# Nanobody edits against the protealysin inhibitor emfourin

A histidine on the face of a helix marks this site on emfourin, a protealysin inhibitor from an unclassified Streptomyces. Threonines and a glutamate share that helix, and a loop leads into it. The binder was a 126-residue nanobody, numbered sequentially along its chain. Nothing here was measured: the complexes were predicted, and each effect on binding was judged by computation.

Target sequence: MDITVIRTGGQGGRPRRATLTTSDPEMADLARRAVAEGHGTPPVGGPEGFSYEITVDDAAVYCADPRLTTAQAHLITEVFQQAG

Starting nanobody: QVQLVESGGGPVEAGGSLRLSCAASGRISSNYVFAWFRQAPGKEREFLSVLLWKYGSMSIADSVKGRFTMSRDPAKITVYLQMNGLKPEDTAVYYCAAADPSSNVRLDNAGDYKDWGQGTQVTVSS

Structure prediction before any mutation:
């Protein structure tokens, strides 16, 4: 399973991209839940918040601060921590 | 079940500061999220901040960014809301909420949270 997170927006911050390849069942479950609540097109976020594109294998969904779900927030944080 | 108890509210002059505390007890896993909301009379609960317990990372609503900060003390299983530059419009009851990540709560949606504290009143005088 390949998980890519692209983060854009914020206070003029630079886009950040991270990719994680994993066979961990716990990460796979987290990714499936995060995608289930994602949008098919980028949602309108707050003016100062981040926007996210989450790609699991070949399926992409979108979400934005502050309207993340618990699964989305944990997945995004974990992918950026492990890819760093 | 998680029990939440807020404290630290009270009267404060405009421009002042307060730190709210929310002590958590009960069955808490590392993947819990904690949030602060507030409710002024006649208004819906307004999202202020959320913290991912596992990481200690936080997000804050644009309306209070730069003035409010959320943090935690893992040893006391307590989250805090530091409020600076307080204004009369900040007058509200402040609520702590928590969610188990298995429920896939929308972080800014008060209706999705199951565990709530009793609230603590903050009154900012001009």
């Amino acid at each position: 399973m390949d998980i890519t997170v692209i983060r854009t927006g914020g206070q003029g911050g630079r886009p950040r991209r991270a990719t994680l390849t994993t066979s961990d069942p716990e990460m796979a479950d987290l990714a499936r839940r995060a995608v289930a609540e994602g949008h098919g097109t980028p949602p309108v976020g707050g003016p100062e918040g981040f926007s996210y594109e989450i790609t699991v294998d070949d399926a992409a969904v979108y979400c934005a601060d502050p309207r993340l779900t618990t699964a989305q927030a944990h997945l995004i944080t974990e992918v950026f921590q492990q890819a760093g | 079940q998680v029990q939440l108890v807020e404290s630290g509210g009270g009267p404060v002059e405009a421009g002042g500061s307060l730190r709210l505390s929310c002590a958590a007890s009960g069955r808490i896993s590392s993947n819990y999220v904690f949030a602060w909301f507030r409710q002024a009379p006649g208004k819906e609960r307004e999202f202020l901040s959320v913290l991912l317990w596992k990481y200690g990372s936080m997000s804050i609503a644009d309306s209070v960014k730069g003035r409010f900060t959320m943090s935690r003390d893992p040893a006391k299983i307590t989250v805090y809301l530091q409020m600076n530059g307080l204004k009369p419009e900040d007058t509200a009851v402040y609520y702590c909420a928590a969610a188990d990540p298995s429920s896939n709560v929308r972080l800014d949606n008060a209706g999705d949270y199951k565990d709530w504290g009793q609230g603590t009143q903050v009154t900012v005088s001009s």

In the starting model, the binder's CDR3 ran along the target from Pro66 to Ala71, held largely by backbone hydrogen bonds. CDR1 met the target's Thr70 and His74, and CDR2 covered the helix from Ala73 to Gln81. This design served as the current lead at the outset, and each candidate was built on and compared with the lead of the time.

## 1. Leu107Arg

Leu107Arg, in CDR3, was strongly disfavored by the calculation. The leucine had packed against the target's Leu68, Thr69 and Thr70 while its backbone hydrogen-bonded to that of Leu68. With arginine, no reliable complex emerged. A long, charged side chain probably suited this uncharged patch poorly.

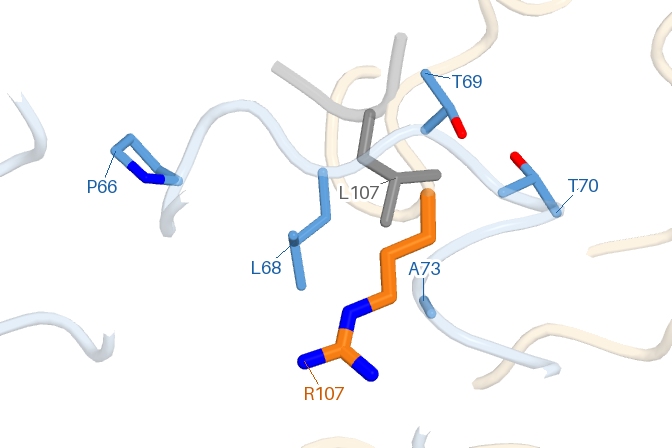
Leu107Arg beside target Leu68, Thr69 and Thr70, with the old side chain gray, the new one orange and the target blue. Dashes in these pictures mark polar contacts in a single prediction; the text follows the consensus of the predictions, so the two can differ.

## 2. Tyr55Phe and Leu107Phe

Pairing Tyr55Phe in CDR2 with Leu107Phe gave a far poorer predicted binder. Tyr55 had rested on the target's His74, Thr77 and Gln81 and hydrogen-bonded to Glu78. Phenylalanine lacked the hydroxyl for that bond and added bulk at 107. The binder could not be placed with confidence, and either edit might have been responsible.

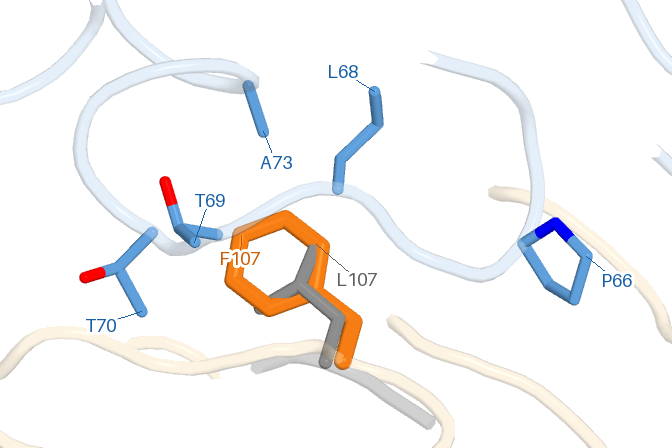
Leu107Phe laid onto the earlier design's pose, near target Leu68, Thr69 and Thr70.

## 3. Leu107Trp

The calculation weighed heavily against Leu107Trp. No dependable binding arrangement was found. The large, rigid indole may not have fitted where leucine lay against the target's loop.

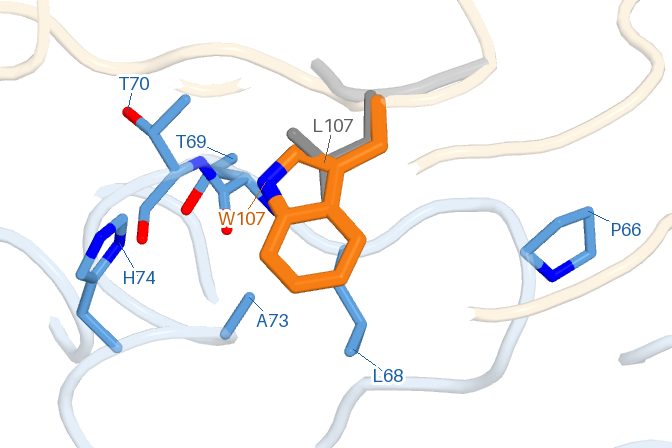
Leu107Trp superimposed on the earlier pose, with target Leu68, Thr70 and Ala73.

## 4. Tyr55Glu

Tyr55Glu made a much poorer predicted binder. Glutamate removed the ring that had lain along the target helix and put a negative charge where tyrosine had bonded to the target's Glu78. Lost packing and repulsion were both plausible, though the model was too uncertain to show either.

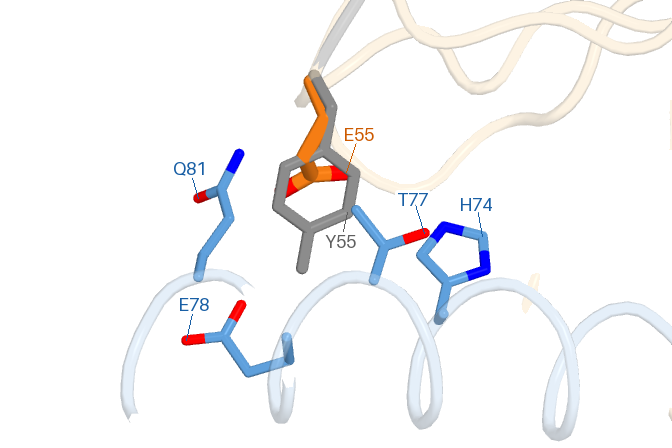
Tyr55Glu laid onto the earlier pose, facing target His74, Thr77, Glu78 and Gln81.

## 5. Tyr55Trp and Arg106Leu

Together, Tyr55Trp and Arg106Leu were sharply disfavored by the calculation. Arg106, in CDR3, had only grazed the target's Leu68 and Thr69. Tryptophan kept position 55 aromatic but changed its shape and dropped the hydroxyl. That seemed the likelier problem, but with both edits present and no credible complex, it remained a guess.

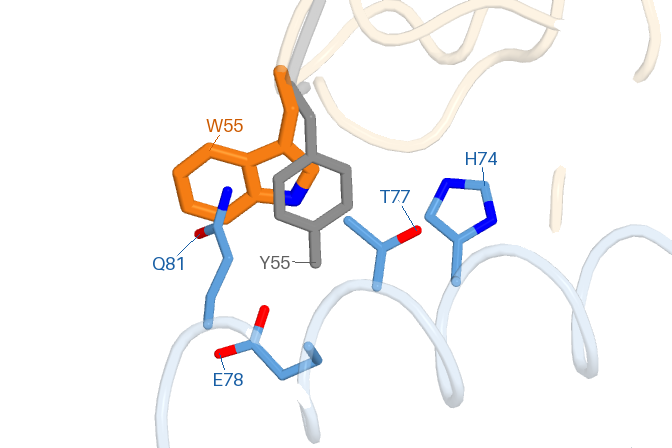
Tyr55Trp overlaid on the earlier pose, beside target His74, Thr77, Glu78 and Gln81.

## 6. Leu107Tyr

With Leu107Tyr, predicted binding was far poorer. The binder's position was again unresolved. Every aromatic tried here had fared badly, suggesting that the surface around the target's Leu68 and Thr70 preferred a more compact side chain.

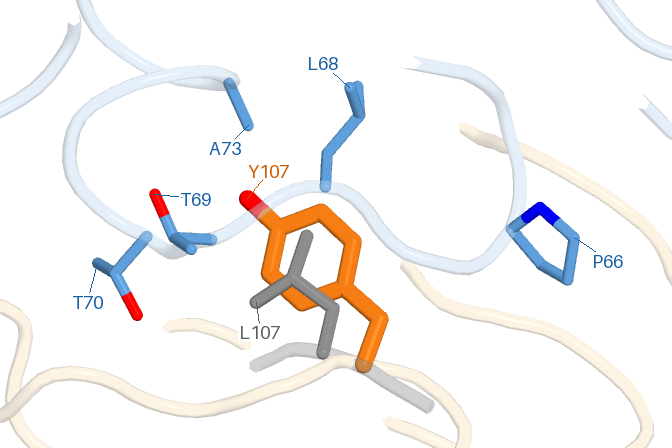
Leu107Tyr next to target Leu68, Thr69, Thr70 and Ala73.

## 7. Asn31Ser and Leu52Arg

Asn31Ser in CDR1 with Leu52Arg in CDR2 was heavily disfavored by the calculation. Asn31 had packed on the target's His74 and bonded to it through the backbone, while Leu52 had covered the target's Ala73. Serine offered less packing surface, and arginine brought a charge to a nonpolar contact. No trustworthy model resulted, and the effects could not be separated.

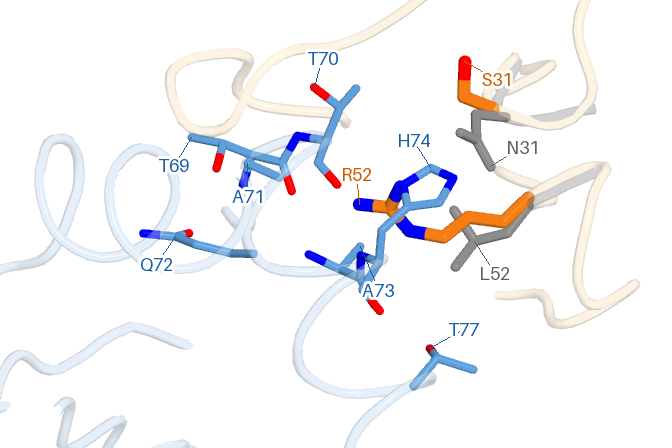
Leu52Arg and Asn31Ser laid onto the earlier pose, around target Ala73 and His74.

## 8. Ser57Asn and Asp108Ile

Ser57Asn in CDR2 with Asp108Ile in CDR3 gave a better predicted binder. Serine had scarcely reached the target's Thr77, whereas the longer asparagine hydrogen-bonded to it. Isoleucine kept the aspartate's packing on the target's Pro66 but gave up its contact and salt bridge with Arg67. Elsewhere, the binder's Asn31 stopped packing on His74.

The salt bridge was evidently dispensable in this setting, although neither edit could be credited alone. Both were carried forward in the current lead.

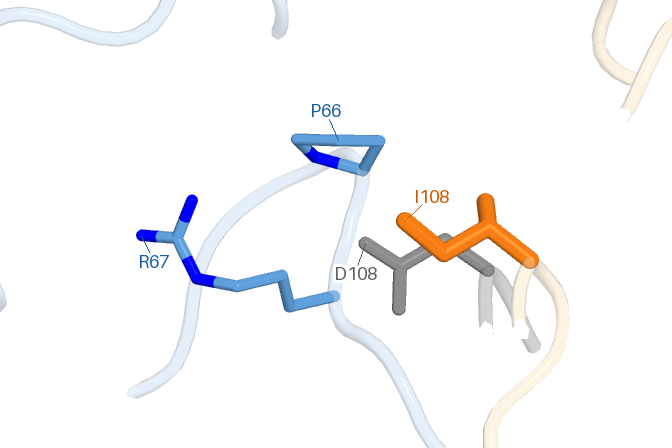
Asp108Ile beside target Pro66 and Arg67.

## 9. Leu52Phe and Ser103Ile

Predicted binding fell steeply with Leu52Phe and Ser103Ile. In the current lead, Leu52 packed on the target's Ala73 and His74, and the backbone of Ser103, in CDR3, bonded to the target's Thr70. A ring might have crowded the helix, or a branched side chain might have strained CDR3. The model was too uncertain to say.

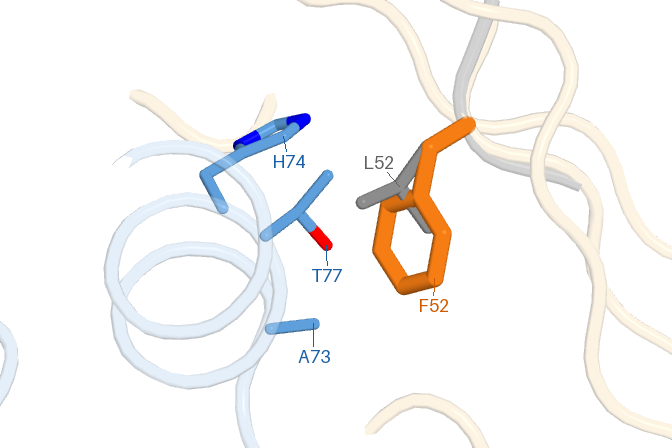
Leu52Phe superimposed on the earlier pose, against target Ala73, His74 and Thr77.

## 10. Leu52Phe and Leu107Ile

The combination of Leu52Phe and Leu107Ile was also a far poorer predicted binder, with no settled placement on the target. Isoleucine kept leucine's size and hydrophobicity and only moved its branch point. Phe52, shared with the previous candidate, was the more natural suspect, but it was not tested alone.

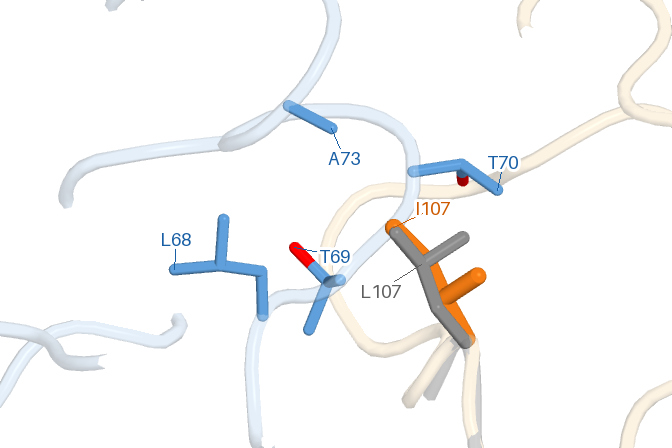
Leu107Ile laid onto the earlier pose, near target Leu68, Thr69 and Thr70.

## 11. Tyr32Phe and Leu107Ala

The calculation strongly disfavored Tyr32Phe with Leu107Ala. Tyr32, in CDR1, had only brushed the target's His74. Alanine removed most of the side chain that had covered the target from Leu68 to Thr70. That lost packing was a plausible cause, though no reliable complex was obtained and the edits were not separated.

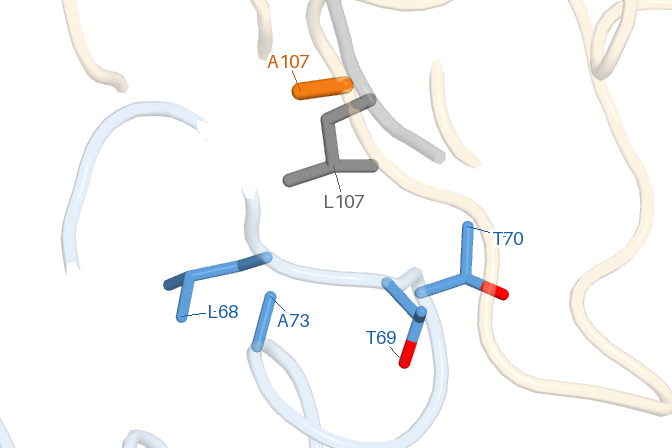
Leu107Ala overlaid on the earlier pose, with target Leu68, Thr69 and Thr70.

## 12. Asn31Leu

Asn31Leu was favored by the calculation. Leucine kept the backbone hydrogen bond to the target's His74 and restored the packing lost in candidate 8. A nonpolar side chain of similar size apparently covered the imidazole better than the amide had. The edit joined Asn57 and Ile108 in the current lead.

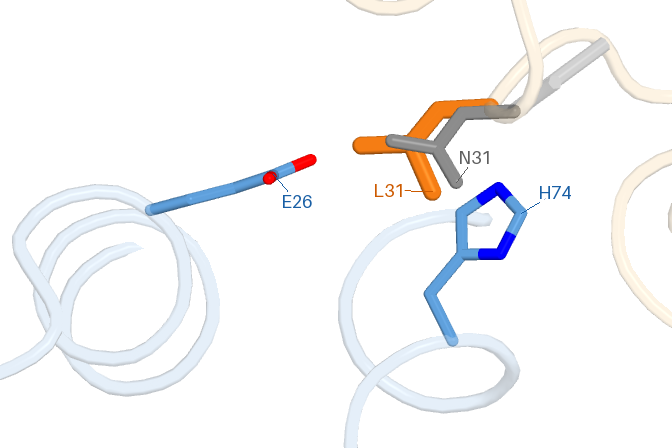
Asn31Leu with target His74 and Glu26.

## 13. Asn57Gln

Asn57Gln yielded a poorer predicted binder. The hydrogen bond to the target's Thr77 dwindled to a glancing contact. Glutamine offered the same amide on a chain one carbon longer, so the bond appeared to depend on reach and geometry.

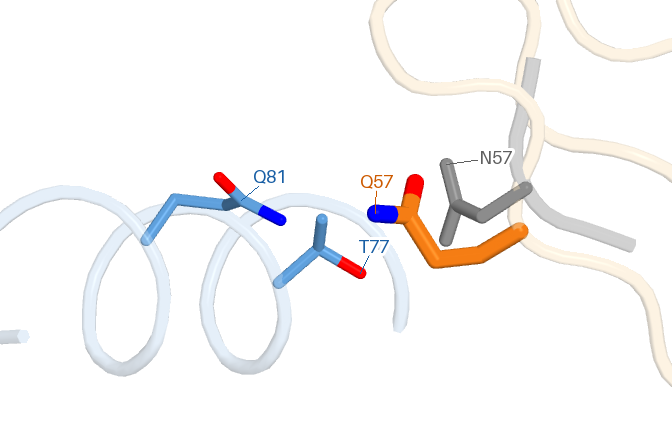
Asn57Gln near target Thr77 and Gln81.

## 14. Pro101Gly and Leu107Tyr

Pro101Gly with Leu107Tyr, both in CDR3, was disfavored by a wide margin in the calculation. Glycine lost the proline's backbone bond to the target's Arg33, although the binder's Ser102 picked one up. Tyrosine kept the leucine's contacts and also reached the target's Ala73. Further away, the binder's Lys54 stopped packing on the target's Glu78, and framework Asp62 no longer lay close to the like charge of the target's Glu48.

Glycine may have loosened the loop, but tyrosine had already fared badly alone. Its extra contact did not bring a better prediction.

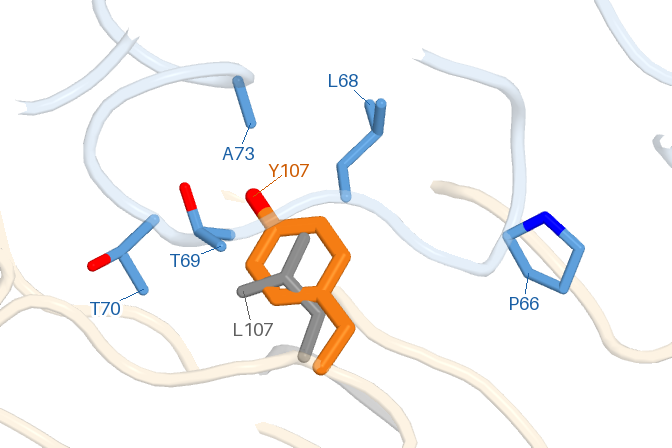
Leu107Tyr against target Leu68, Thr69, Thr70 and Ala73.

## 15. Asn57His and Pro101Thr

A much poorer predicted binder came from Asn57His with Pro101Thr. Histidine lost the hydrogen bond to the target's Thr77 and only skimmed it and Gln81. Threonine kept the backbone bond to the target's Arg33 and added packing on its Leu30 and His74. The missing bond echoed candidate 13, but losing proline's rigidity could also have mattered.

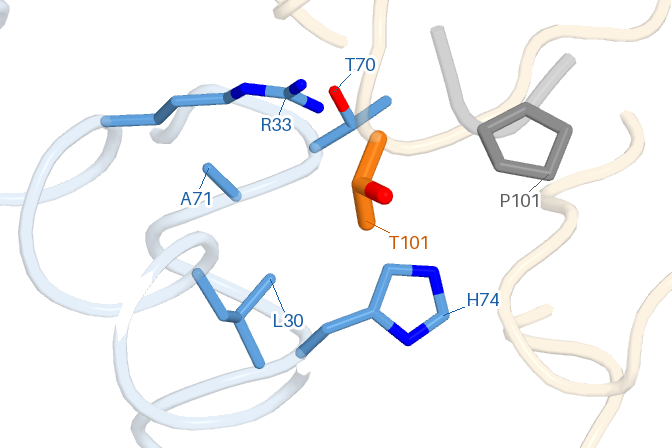
Pro101Thr among target Leu30, Arg33 and His74.

## 16. Leu31Asp

Leu31Asp was strongly disfavored by the calculation. The backbone bond to the target's His74 survived, but the packing vanished. A new hydrogen bond from the binder's Asn104 to the backbone of the target's Arg33 did not compensate. Since asparagine had been tolerated without that packing, the negative charge probably added a cost of its own.

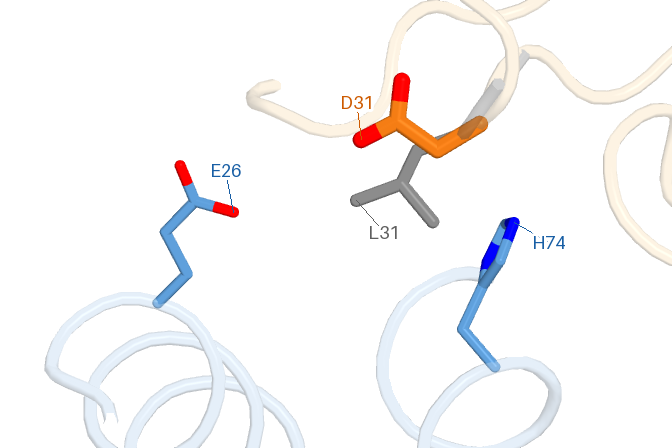
Leu31Asp beside target His74 and Glu26.

## 17. Leu31Pro

Leu31Pro made a poorer predicted binder. Proline held no lasting contact with the target, losing both the packing and the bond to His74, and the binder's Ser103 lost its backbone bond to the target's Thr70. Hydrophobicity alone seemed insufficient here, perhaps because proline's ring constrained the backbone and offered little reach.

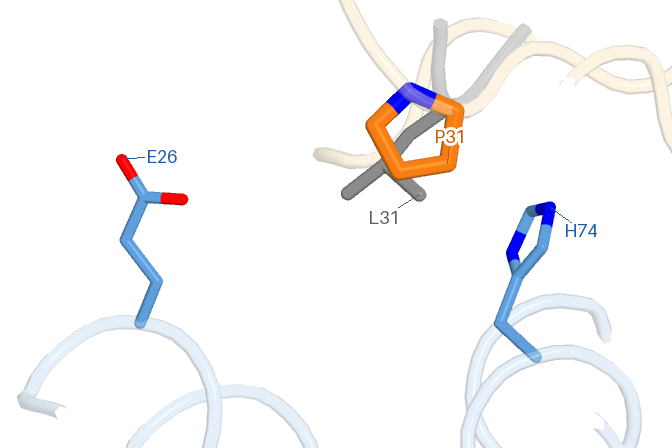
Leu31Pro near target His74 and Glu26.

## 18. Lys54Ser and Asn104His

The calculation came down heavily against Lys54Ser in CDR2 with Asn104His in CDR3. Lys54 had packed on the target's Glu78 and formed a salt bridge with it. Asn104 had hydrogen-bonded to the target's Thr69, Thr70 and the backbone of Ala71. Serine could not supply the charge, and histidine was unlikely to copy the amide's geometry. No convincing complex formed, leaving each edit's share unknown.

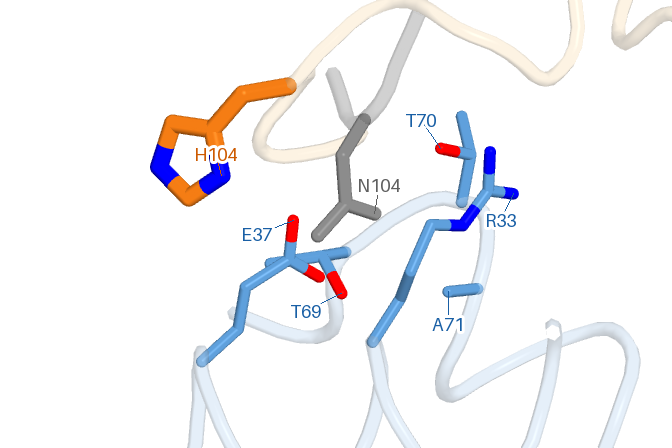
Asn104His with target Arg33, Thr69, Thr70 and Ala71.

## 19. Ser103Leu and Leu107Ile

Ser103Leu with Leu107Ile produced a better predicted binder. Leu103 kept the serine's backbone bonds to the target's Arg33 and Thr70, and Ile107 kept all the leucine's contacts. The gains appeared at the binder's Asn104, which now bonded to the backbone of the target's Arg33 and packed on Ala71.

The pair may have settled CDR3 more closely against the target, though neither edit was isolated. Isoleucine's acceptability here also strengthened the suspicion of Phe52 in candidate 10. Both edits were kept.

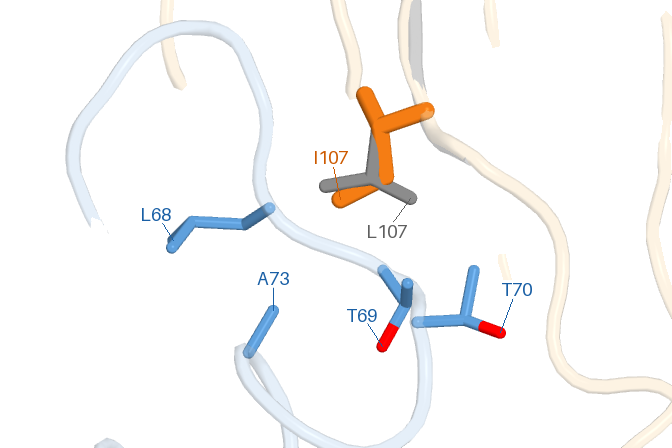
Leu107Ile beside target Leu68, Thr69, Thr70 and Ala73.

## The resulting design

Candidate 19 was the best overall, carrying Asn31Leu, Ser57Asn, Ser103Leu, Leu107Ile and Asp108Ile. It was a far better predicted binder than the start, with a confidently modelled interface.

Final nanobody: QVQLVESGGGPVEAGGSLRLSCAASGRISSLYVFAWFRQAPGKEREFLSVLLWKYGNMSIADSVKGRFTMSRDPAKITVYLQMNGLKPEDTAVYYCAAADPSLNVRIINAGDYKDWGQGTQVTVSS

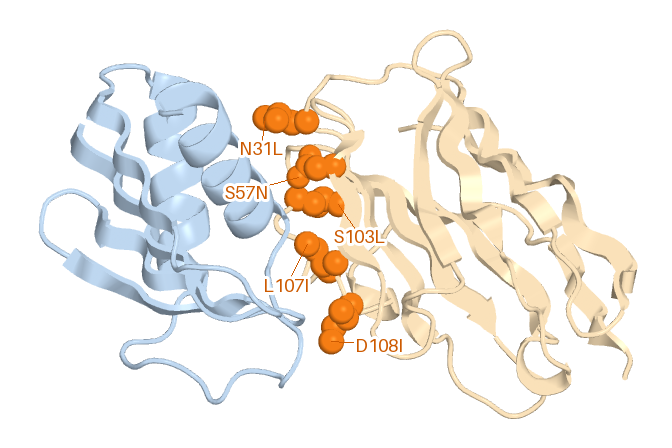
The whole final complex, with the target pale blue, the binder pale orange and side chains that differ from the start as orange spheres.

## What this target wants from a binder

Along the target helix, the predictions favored leucine at binder position 31, against His74, over asparagine, aspartate or proline. At 57 they favored asparagine, which bonded to the target's Thr77 where serine, glutamine and histidine did not. They also supported keeping the binder's Leu52 over Ala73 and His74, and its Lys54 and Tyr55 as partners for Glu78, though much of that evidence came from paired edits.

Around the target's Leu68 to Ala71, the predictions favored an intact CDR3 backbone network, with Pro101 retained, Val105 bonded to Thr70 and the amide of Asn104 bonded to Thr69 and Ala71. Position 107 suited a medium, branched aliphatic side chain, leucine or isoleucine. Leu103 and Ile108 were each favored as part of a pair, the latter packing on the target's Pro66 without a salt bridge to Arg67.

The predictions argued most clearly against arginine or aromatics at binder position 107 and acidic side chains at 31 or 55. Larger residues at 52 and alanine at 107 were also disfavored, though only in combination with other edits.